Side-chain changes in a minibinder against a YhcG N-terminal domain-containing protein

The target is a YhcG N-terminal domain-containing protein, possibly represented here by a single domain. The binding site is mostly helical, with some loop residues, and the binder is a 72-residue miniprotein. All structures and binding effects described here are computed, and none is measured.

Target sequence: MPRDDKSEVSRRDSSDIIGYEDFLSALKSRISSAQLRAAVAVNKELVLLYWQIGRDILNRQQQQGWGAKVITRLAADLQKAFPEMKGFSLRNLKYMRAFAEAYPDEQLVQEVLALISWHHNLAFKVPLFKGDLGGSRYMQLHIKLV

Starting binder: SEEELDAGFSEEELAEIDELTALVAPAQDMLVGIRYEQETGRDIDSDEVFDAINAEARREARGVARAYIAAR

The predicted pose of the binder on its target:
Amino acid sequence: MPRDDKSEVSRRDSSDIIGYEDFLSALKSRISSAQLRAAVAVNKELVLLYWQIGRDILNRQQQQGWGAKVITRLAADLQKAFPEMKGFSLRNLKYMRAFAEAYPDEQLVQEVLALISWHHNLAFKVPLFKGDLGGSRYMQLHIKLV
Amino acid sequence: SEEELDAGFSEEELAEIDELTALVAPAQDMLVGIRYEQETGRDIDSDEVFDAINAEARREARGVARAYIAAR
Repeated sequence: MPRDDKSEVSRRDSSDIIGYEDFLSALKSRISSAQLRAAVAVNKELVLLYWQIGRDILNRQQQQGWGAKVITRLAADLQKAFPEMKGFSLRNLKYMRAFAEAYPDEQLVQEVLALISWHHNLAFKVPLFKGDLGGSRYMQLHIKLV
Repeated sequence: SEEELDAGFSEEELAEIDELTALVAPAQDMLVGIRYEQETGRDIDSDEVFDAINAEARREARGVARAYIAAR
């Protein structure tokens, strides 16, 4: 995980008054996000896109000397081009870079994602009894990891 | 607590959990960071939020590692 060495300070807008409507909005977001956590963990195509973005950033830094200002501009430009997509802040681009640096092999990415996905599915399903190995896809996914 | 969740693993298993946590952590960091921005609609914009995301990501990565070692 990258450390916060070059974090760009953005004002986080905090509400002056937190009432029932703010509470309800936050709670609805948290409920939707629990379901989204499972979906993001198994959305292989989107995670591979993030990995590729990280790879591209790494390559450009090594080959063309891209610095922190270029990554800051990239975040702004991506947010402008895709205003409905969240997750393209400067900080998340740095996470994508660190992600790609840690996993130089796409197969390792897929194996780690399978393990994370298996764990998230286990967390949201009825607990298995001790010794229940029949038909569990979670154990089959697990076998392929180190 | 992490201490309660680690209970019942041998020292050798805890070392394996540590290693697997380190392997999983970069993916979990990214996923939690993206999730934060998707859930809140806001950029990660302070060291305090950044540290909270990293701590949550490491707890989740260790949970993945524990589950793998327990099921092995």

Binder helix 2 lies along the site from target L115 and Y103 to N92 and K86. The following loop reaches Q79, and helix 3 runs back from R91 to W118. Each variant is made from, and compared with, the working design, meaning the best so far. Changes are always in the binder.

1. E37→L replaces a helix 2 glutamate that rests against target G87 and hydrogen-bonds to S89 and N92. The change is predicted to impair binding severely, and no reliable bound arrangement emerges. Leucine cannot form these hydrogen bonds, which probably help anchor this end of the helix.

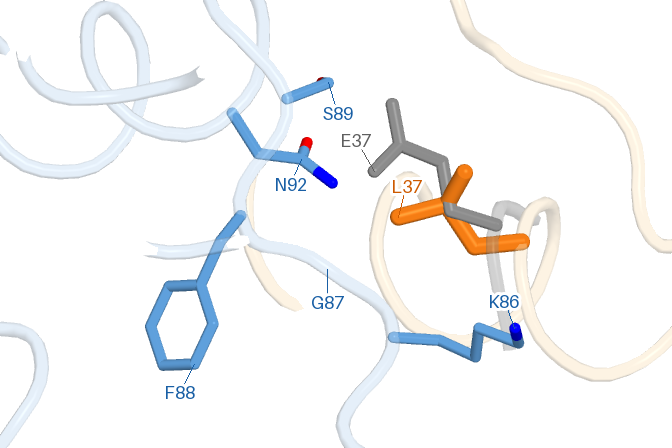
E37→L near target G87, S89 and N92, overlaid on the earlier pose, with the old side chain gray, the new one orange and target residues blue. These views use one predicted model apiece and draw its polar contacts as dashes; the text follows the consensus of the predictions, so the two can differ.

2. E60→S and V64→S both lie in helix 3, where E60 has no stable target contact and V64 packs against target L115, I116 and H119. Predicted affinity decreases. The binder shifts, S60 grazes L122, and S64 retains only H119. Lost hydrophobic packing at position 64 is a likely cause, although the changes are not separated.

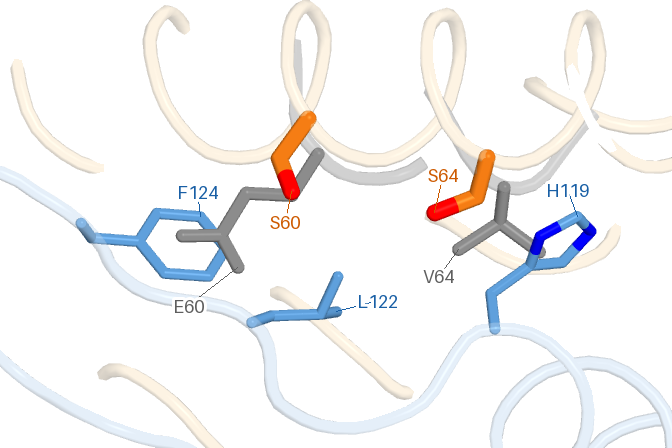
E60→S and V64→S near target H119, L122 and F124, with the old binder overlaid on the new pose.

3. I34→P alters a helix 2 residue that contacts target Y50 and N92. This is predicted to be damaging. Proline only brushes Y50, while binder M30 loses target M96 and binder D43 loses Q79 and S89. Proline offers less packing surface and lacks a backbone hydrogen-bond donor, so it may also distort the helix.

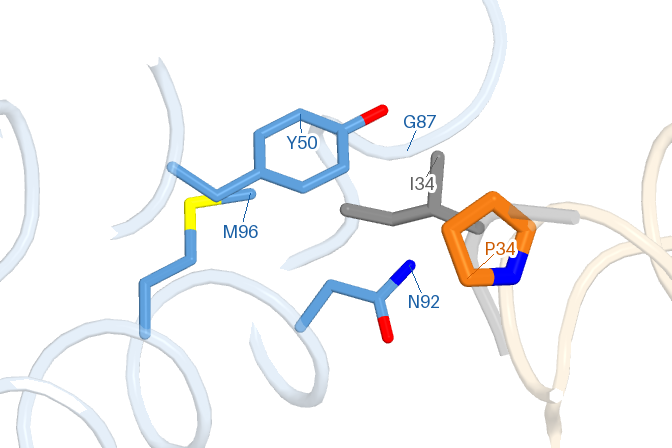
I34→P beside target Y50, N92 and M96.

4. A27→V enlarges a helix 2 residue that touches target F99 and Y103 and hydrogen-bonds to Y103 through its backbone. The change is predicted to impair binding. Valine keeps both aromatic contacts but loses the hydrogen bond. Branching next to the backbone may crowd the helix without reaching any new partner.

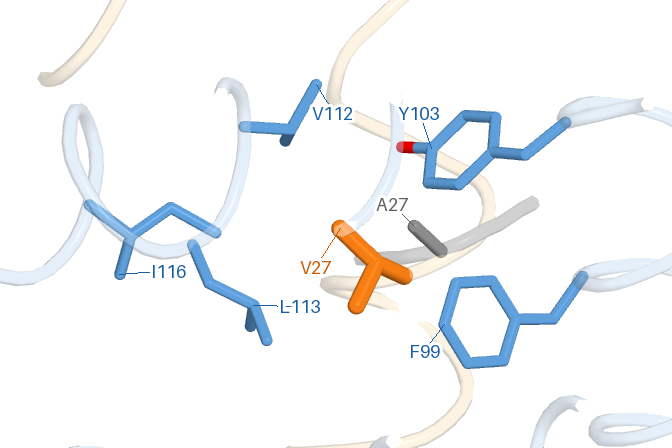
A27→V beside target F99 and Y103.

5. L20→M changes a helix 2 leucine that lies against target L115. Predicted affinity is essentially unchanged, and the leucine stays. Methionine keeps L115 and also reaches M139 and I143, so either hydrophobic side chain appears adequate and the added contacts bring no evident benefit.

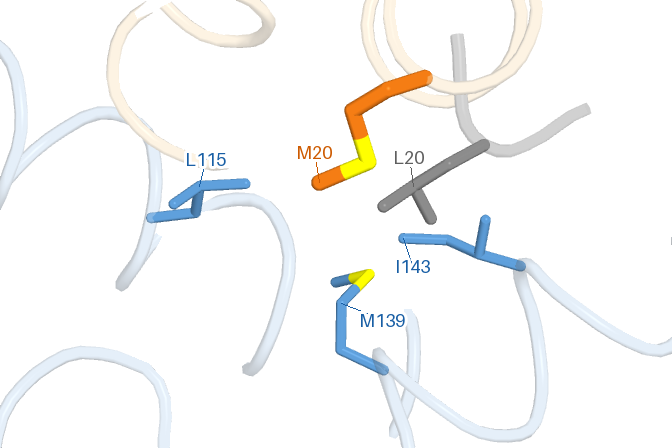
L20→M with target L115, M139 and I143.

6. F50→K and V64→D introduce charges into helix 3, where F50 packs against target R91 and Y95, and V64 against L115, I116 and H119. The pair is predicted to be damaging. In a shifted pose, K50 scarcely reaches Y95, and D64 keeps I116 while hydrogen-bonding to N121 and the S117 backbone. These bonds apparently do not compensate for the packing lost across both positions.

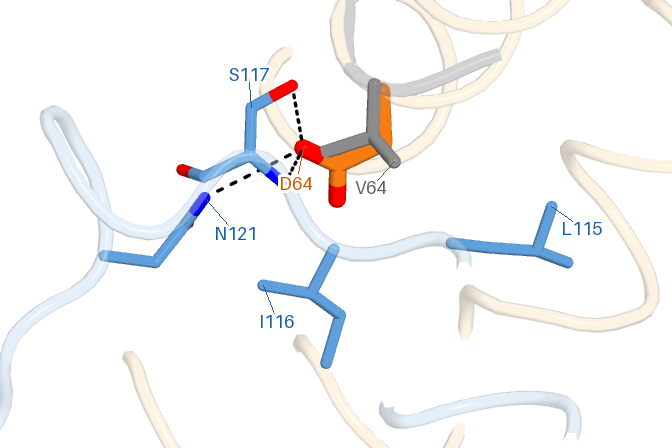
V64→D near target L115, I116, S117 and N121, with the old binder overlaid on the new pose.

7. L23→D is combined with G41→V. In helix 2, L23 contacts target L108 and makes a backbone hydrogen bond to Y103, while the loop residue G41 only skims K86. Predicted affinity decreases sharply, with no dependable model of the complex. Either a charge beside hydrophobic L108 or a loss of loop flexibility could be responsible.

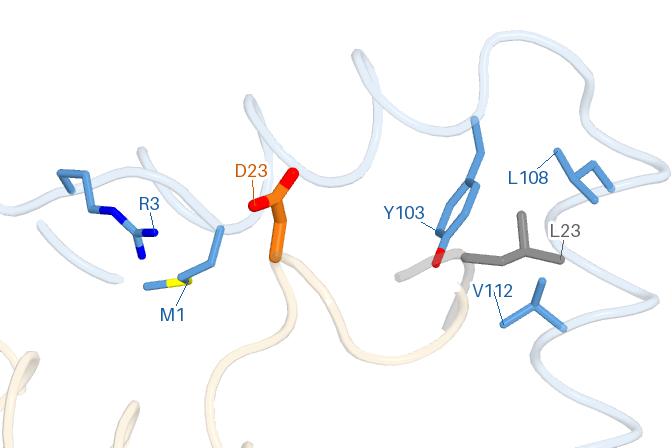
L23→D near target Y103, L108 and V112, overlaid on the earlier pose.

8. M30→Y replaces a helix 2 methionine nestled among target Y50, Y95, M96 and F99. The substitution is predicted to impair binding. Tyrosine meets the same residues, but binder I34 loses Y50, and the hydrogen bonds from binder E37 to N92 and D43 to Q79 disappear. The rigid ring probably fits less easily than methionine and displaces neighboring contacts.

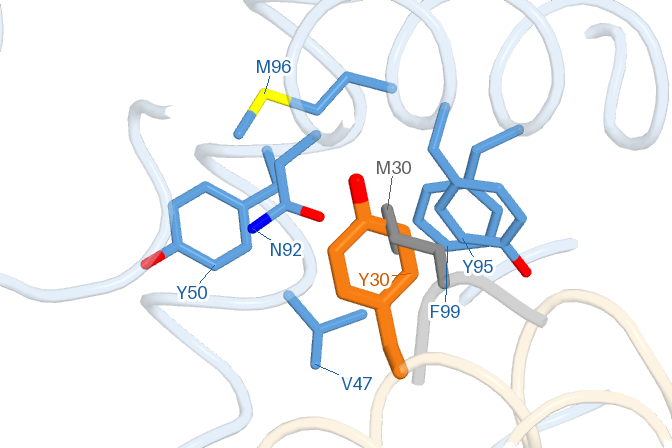
M30→Y among target Y50, Y95, M96 and F99.

9. V64→Q, made alone, replaces the valine facing target L115, I116 and H119. Predicted affinity decreases. Glutamine retains I116 and H119 but not L115, the pose moves, and binder A71 leaves target W118. Serine and aspartate also lose L115, suggesting that a compact nonpolar side chain suits this position.

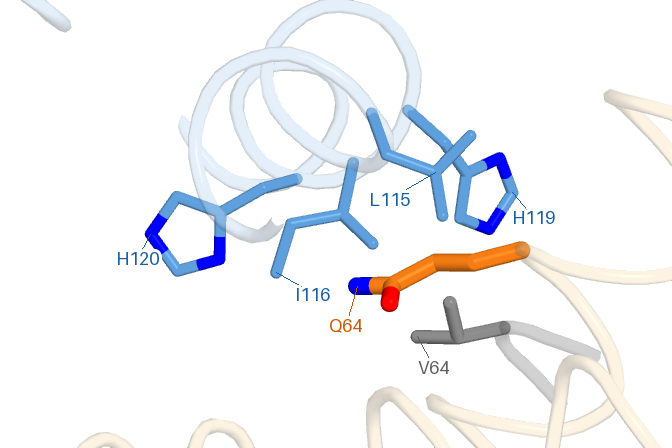
V64→Q beside target L115, I116 and H119.

10. R35→Q removes a positive charge from a helix 2 position with no persistent target contact. The change is predicted to improve binding and enters the working design. Glutamine likewise makes no lasting contact, although the binder shifts and its L20 reaches target V146. The contacts do not clearly explain the gain, which may be indirect.

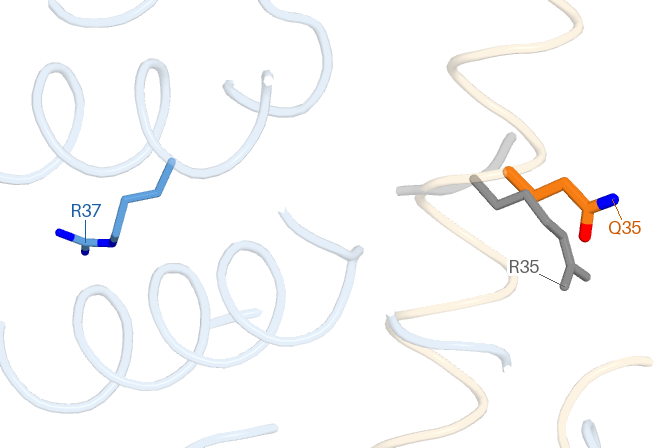
R35→Q with target R37.

11. A27→G and I53→T shrink two side chains. A27 now packs against target Y103 and hydrogen-bonds to it through the backbone, while I53 in helix 3 lightly touches Y95. Together the changes are predicted to be damaging. G27 keeps only the hydrogen bond, and T53 has no stable contact. Reduced packing and glycine's low helix propensity may both contribute.

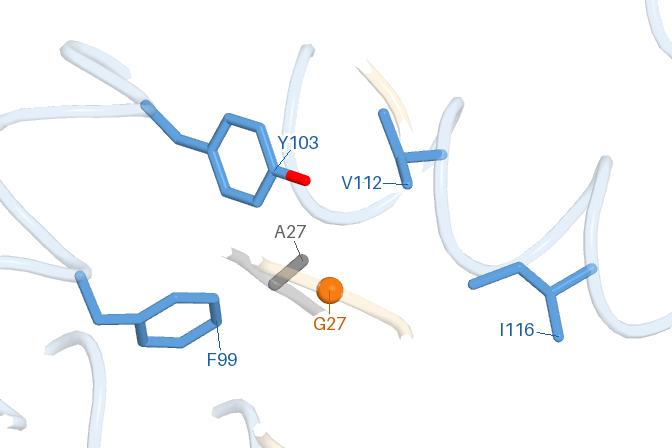
A27→G near target F99, Y103, V112 and I116.

12. A27→M and D29→E lengthen two helix 2 side chains, of which A27 contacts target Y103 and D29 just reaches Y95. The pair is predicted to be advantageous, and both changes are carried forward. In an adjusted pose, M27 gives up the backbone hydrogen bond but packs against F99, Y103, V109, V112, L113 and I116, while E29 rests on Y95. Unbranched methionine plausibly fills a hydrophobic pocket that valine and glycine cannot, though neither change is tested alone.

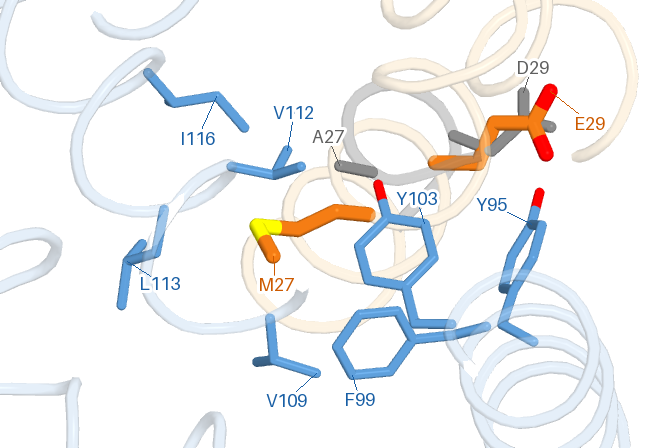
A27→M and D29→E with target Y95, F99, Y103, V112 and I116.

13. M30→D and F50→T replace the methionine among target Y50, Y95, M96 and F99 and the phenylalanine against R91 and Y95. The variant is predicted to impair binding drastically and yields no credible bound pose. Burying a carboxylate in a largely nonpolar pocket is probably costly, and removing the aromatic ring may compound this.

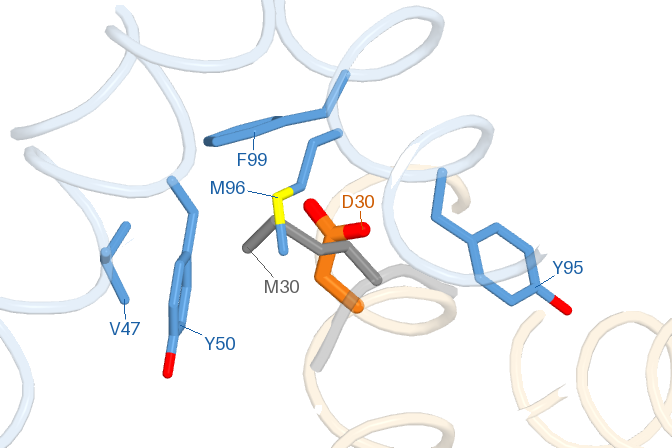
M30→D among target Y50, Y95, M96 and F99, overlaid on the earlier pose.

14. L23→Y accompanies G63→P. L23 now contacts target L108 and V112 and keeps its backbone bond to Y103, while G63 in helix 3 grazes H119. Predicted affinity falls steeply. Y23 loses V112, P63 still only grazes H119, and the displaced binder loses contacts from L20 to L115 and M30 to M96. An oversized ring, a proline within the helix, or both may be the cause.

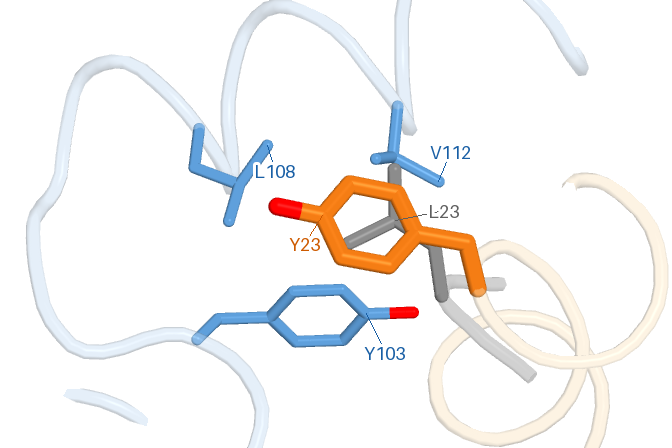
L23→Y beside target Y103, L108 and V112.

15. Q38→R changes a helix 2 glutamine that lies against target K86. It is predicted to be tolerated, with no clear gain, and is not adopted. Arginine keeps the contact despite sharing lysine's charge, perhaps because both flexible side chains can turn their tips toward solvent.

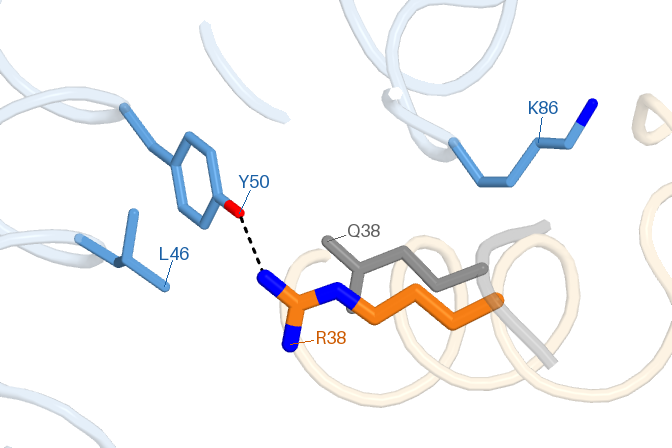
Q38→R near target L46, Y50 and K86, with the old binder overlaid on the new pose.

16. V32→P and E39→D alter helix 2 residues that have no sustained target contact. The combination is predicted to impair binding. Neither replacement engages the target, yet the pose changes, and binder M30, G33 and E37 lose M96, N92 and S89, respectively. Proline and aspartate both favor helices less than the residues they replace, so the harm may travel through the backbone.

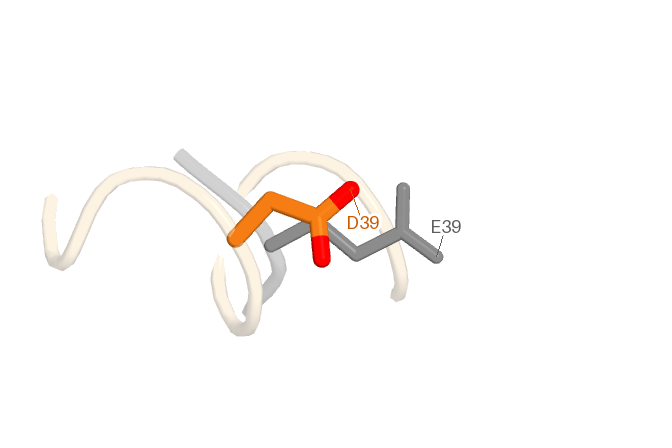
E39→D, with the old binder overlaid on the new pose and no target residue close enough to draw.

17. E37→R and E39→F replace the glutamate that touches target G87 and hydrogen-bonds to S89 and N92, and a nearby one without a stable partner. Predicted affinity decreases. The binder shifts, R37 lies against K86 instead, and F39 brushes Y138. As with leucine, the lost hydrogen bonds at position 37 are a likely factor, though F39 may contribute.

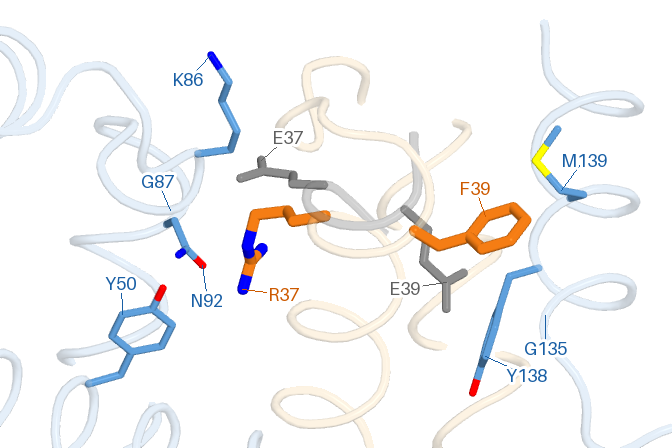
E37→R and E39→F near target K86, G87, N92 and Y138.

18. I53→V and E56→K lie in helix 3, where I53 now packs against target Y95 and E56 has no regular contact. The pair leaves predicted affinity about the same and is not retained. Valine preserves the Y95 contact and lysine finds no lasting partner, consistent with a largely undisturbed interface.

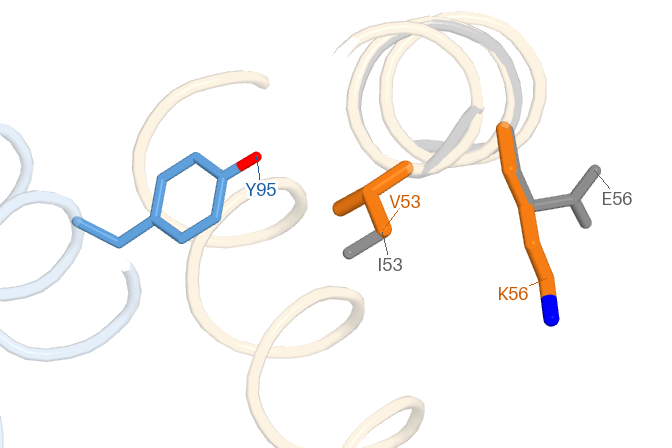
I53→V and E56→K with target Y95, with the old binder overlaid on the new pose.

19. Y68→F removes the hydroxyl from a helix 3 ring that contacts target L115. The change is predicted to be neutral, and tyrosine stays. Phenylalanine keeps L115 and adds I143, suggesting that the hydroxyl contributes little.

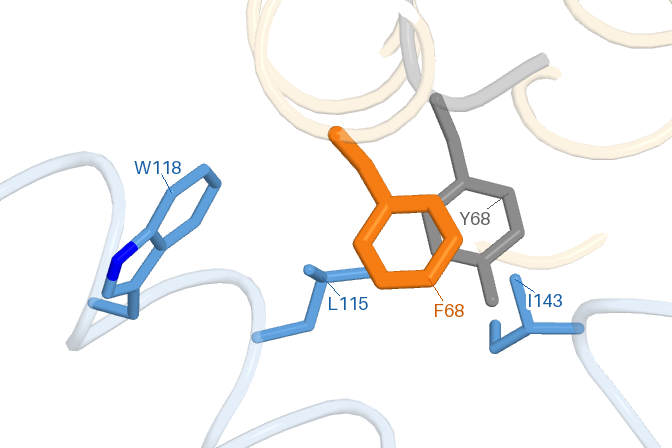
Y68→F with target L115, W118 and I143.

The best design overall is variant 12, which carries R35→Q, A27→M and D29→E. It is predicted to bind far better than the starting binder, and its interface is modelled with confidence.

Final binder: SEEELDAGFSEEELAEIDELTALVAPMQEMLVGIQYEQETGRDIDSDEVFDAINAEARREARGVARAYIAAR

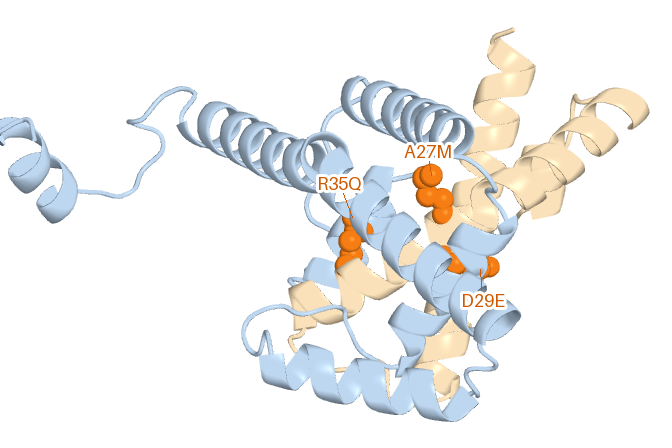
The whole final complex, with the target pale blue, the binder pale orange and side chains that differ from the start shown as orange spheres.

Against this target, the predictions favor flexible hydrophobic side chains at the center of helix 2. Methionine at binder position 27 reaches the pocket between target F99, Y103, V112 and I116, and methionine at 30 fits among Y50, Y95, M96 and F99. Around these, they favor leucine at 23, isoleucine at 34, phenylalanine at 50 and valine at 64, although the evidence for 23 and 50 comes only from paired changes. At the polar end, they favor glutamate at 37 for its hydrogen bonds to target S89 and N92. The best design also has glutamate at 29 against Y95 and glutamine at 35, whose predicted benefit is unexplained. Positions 20, 38, 53, 56 and 68 accept the replacements tried.

The predictions disfavor polar or charged replacements in the hydrophobic patches, tyrosine at 30, valine at 27, loss of the glutamate at 37, and proline within the binding helices, even at positions that scarcely meet the target. Extra contacts toward target I143 bring no predicted gain.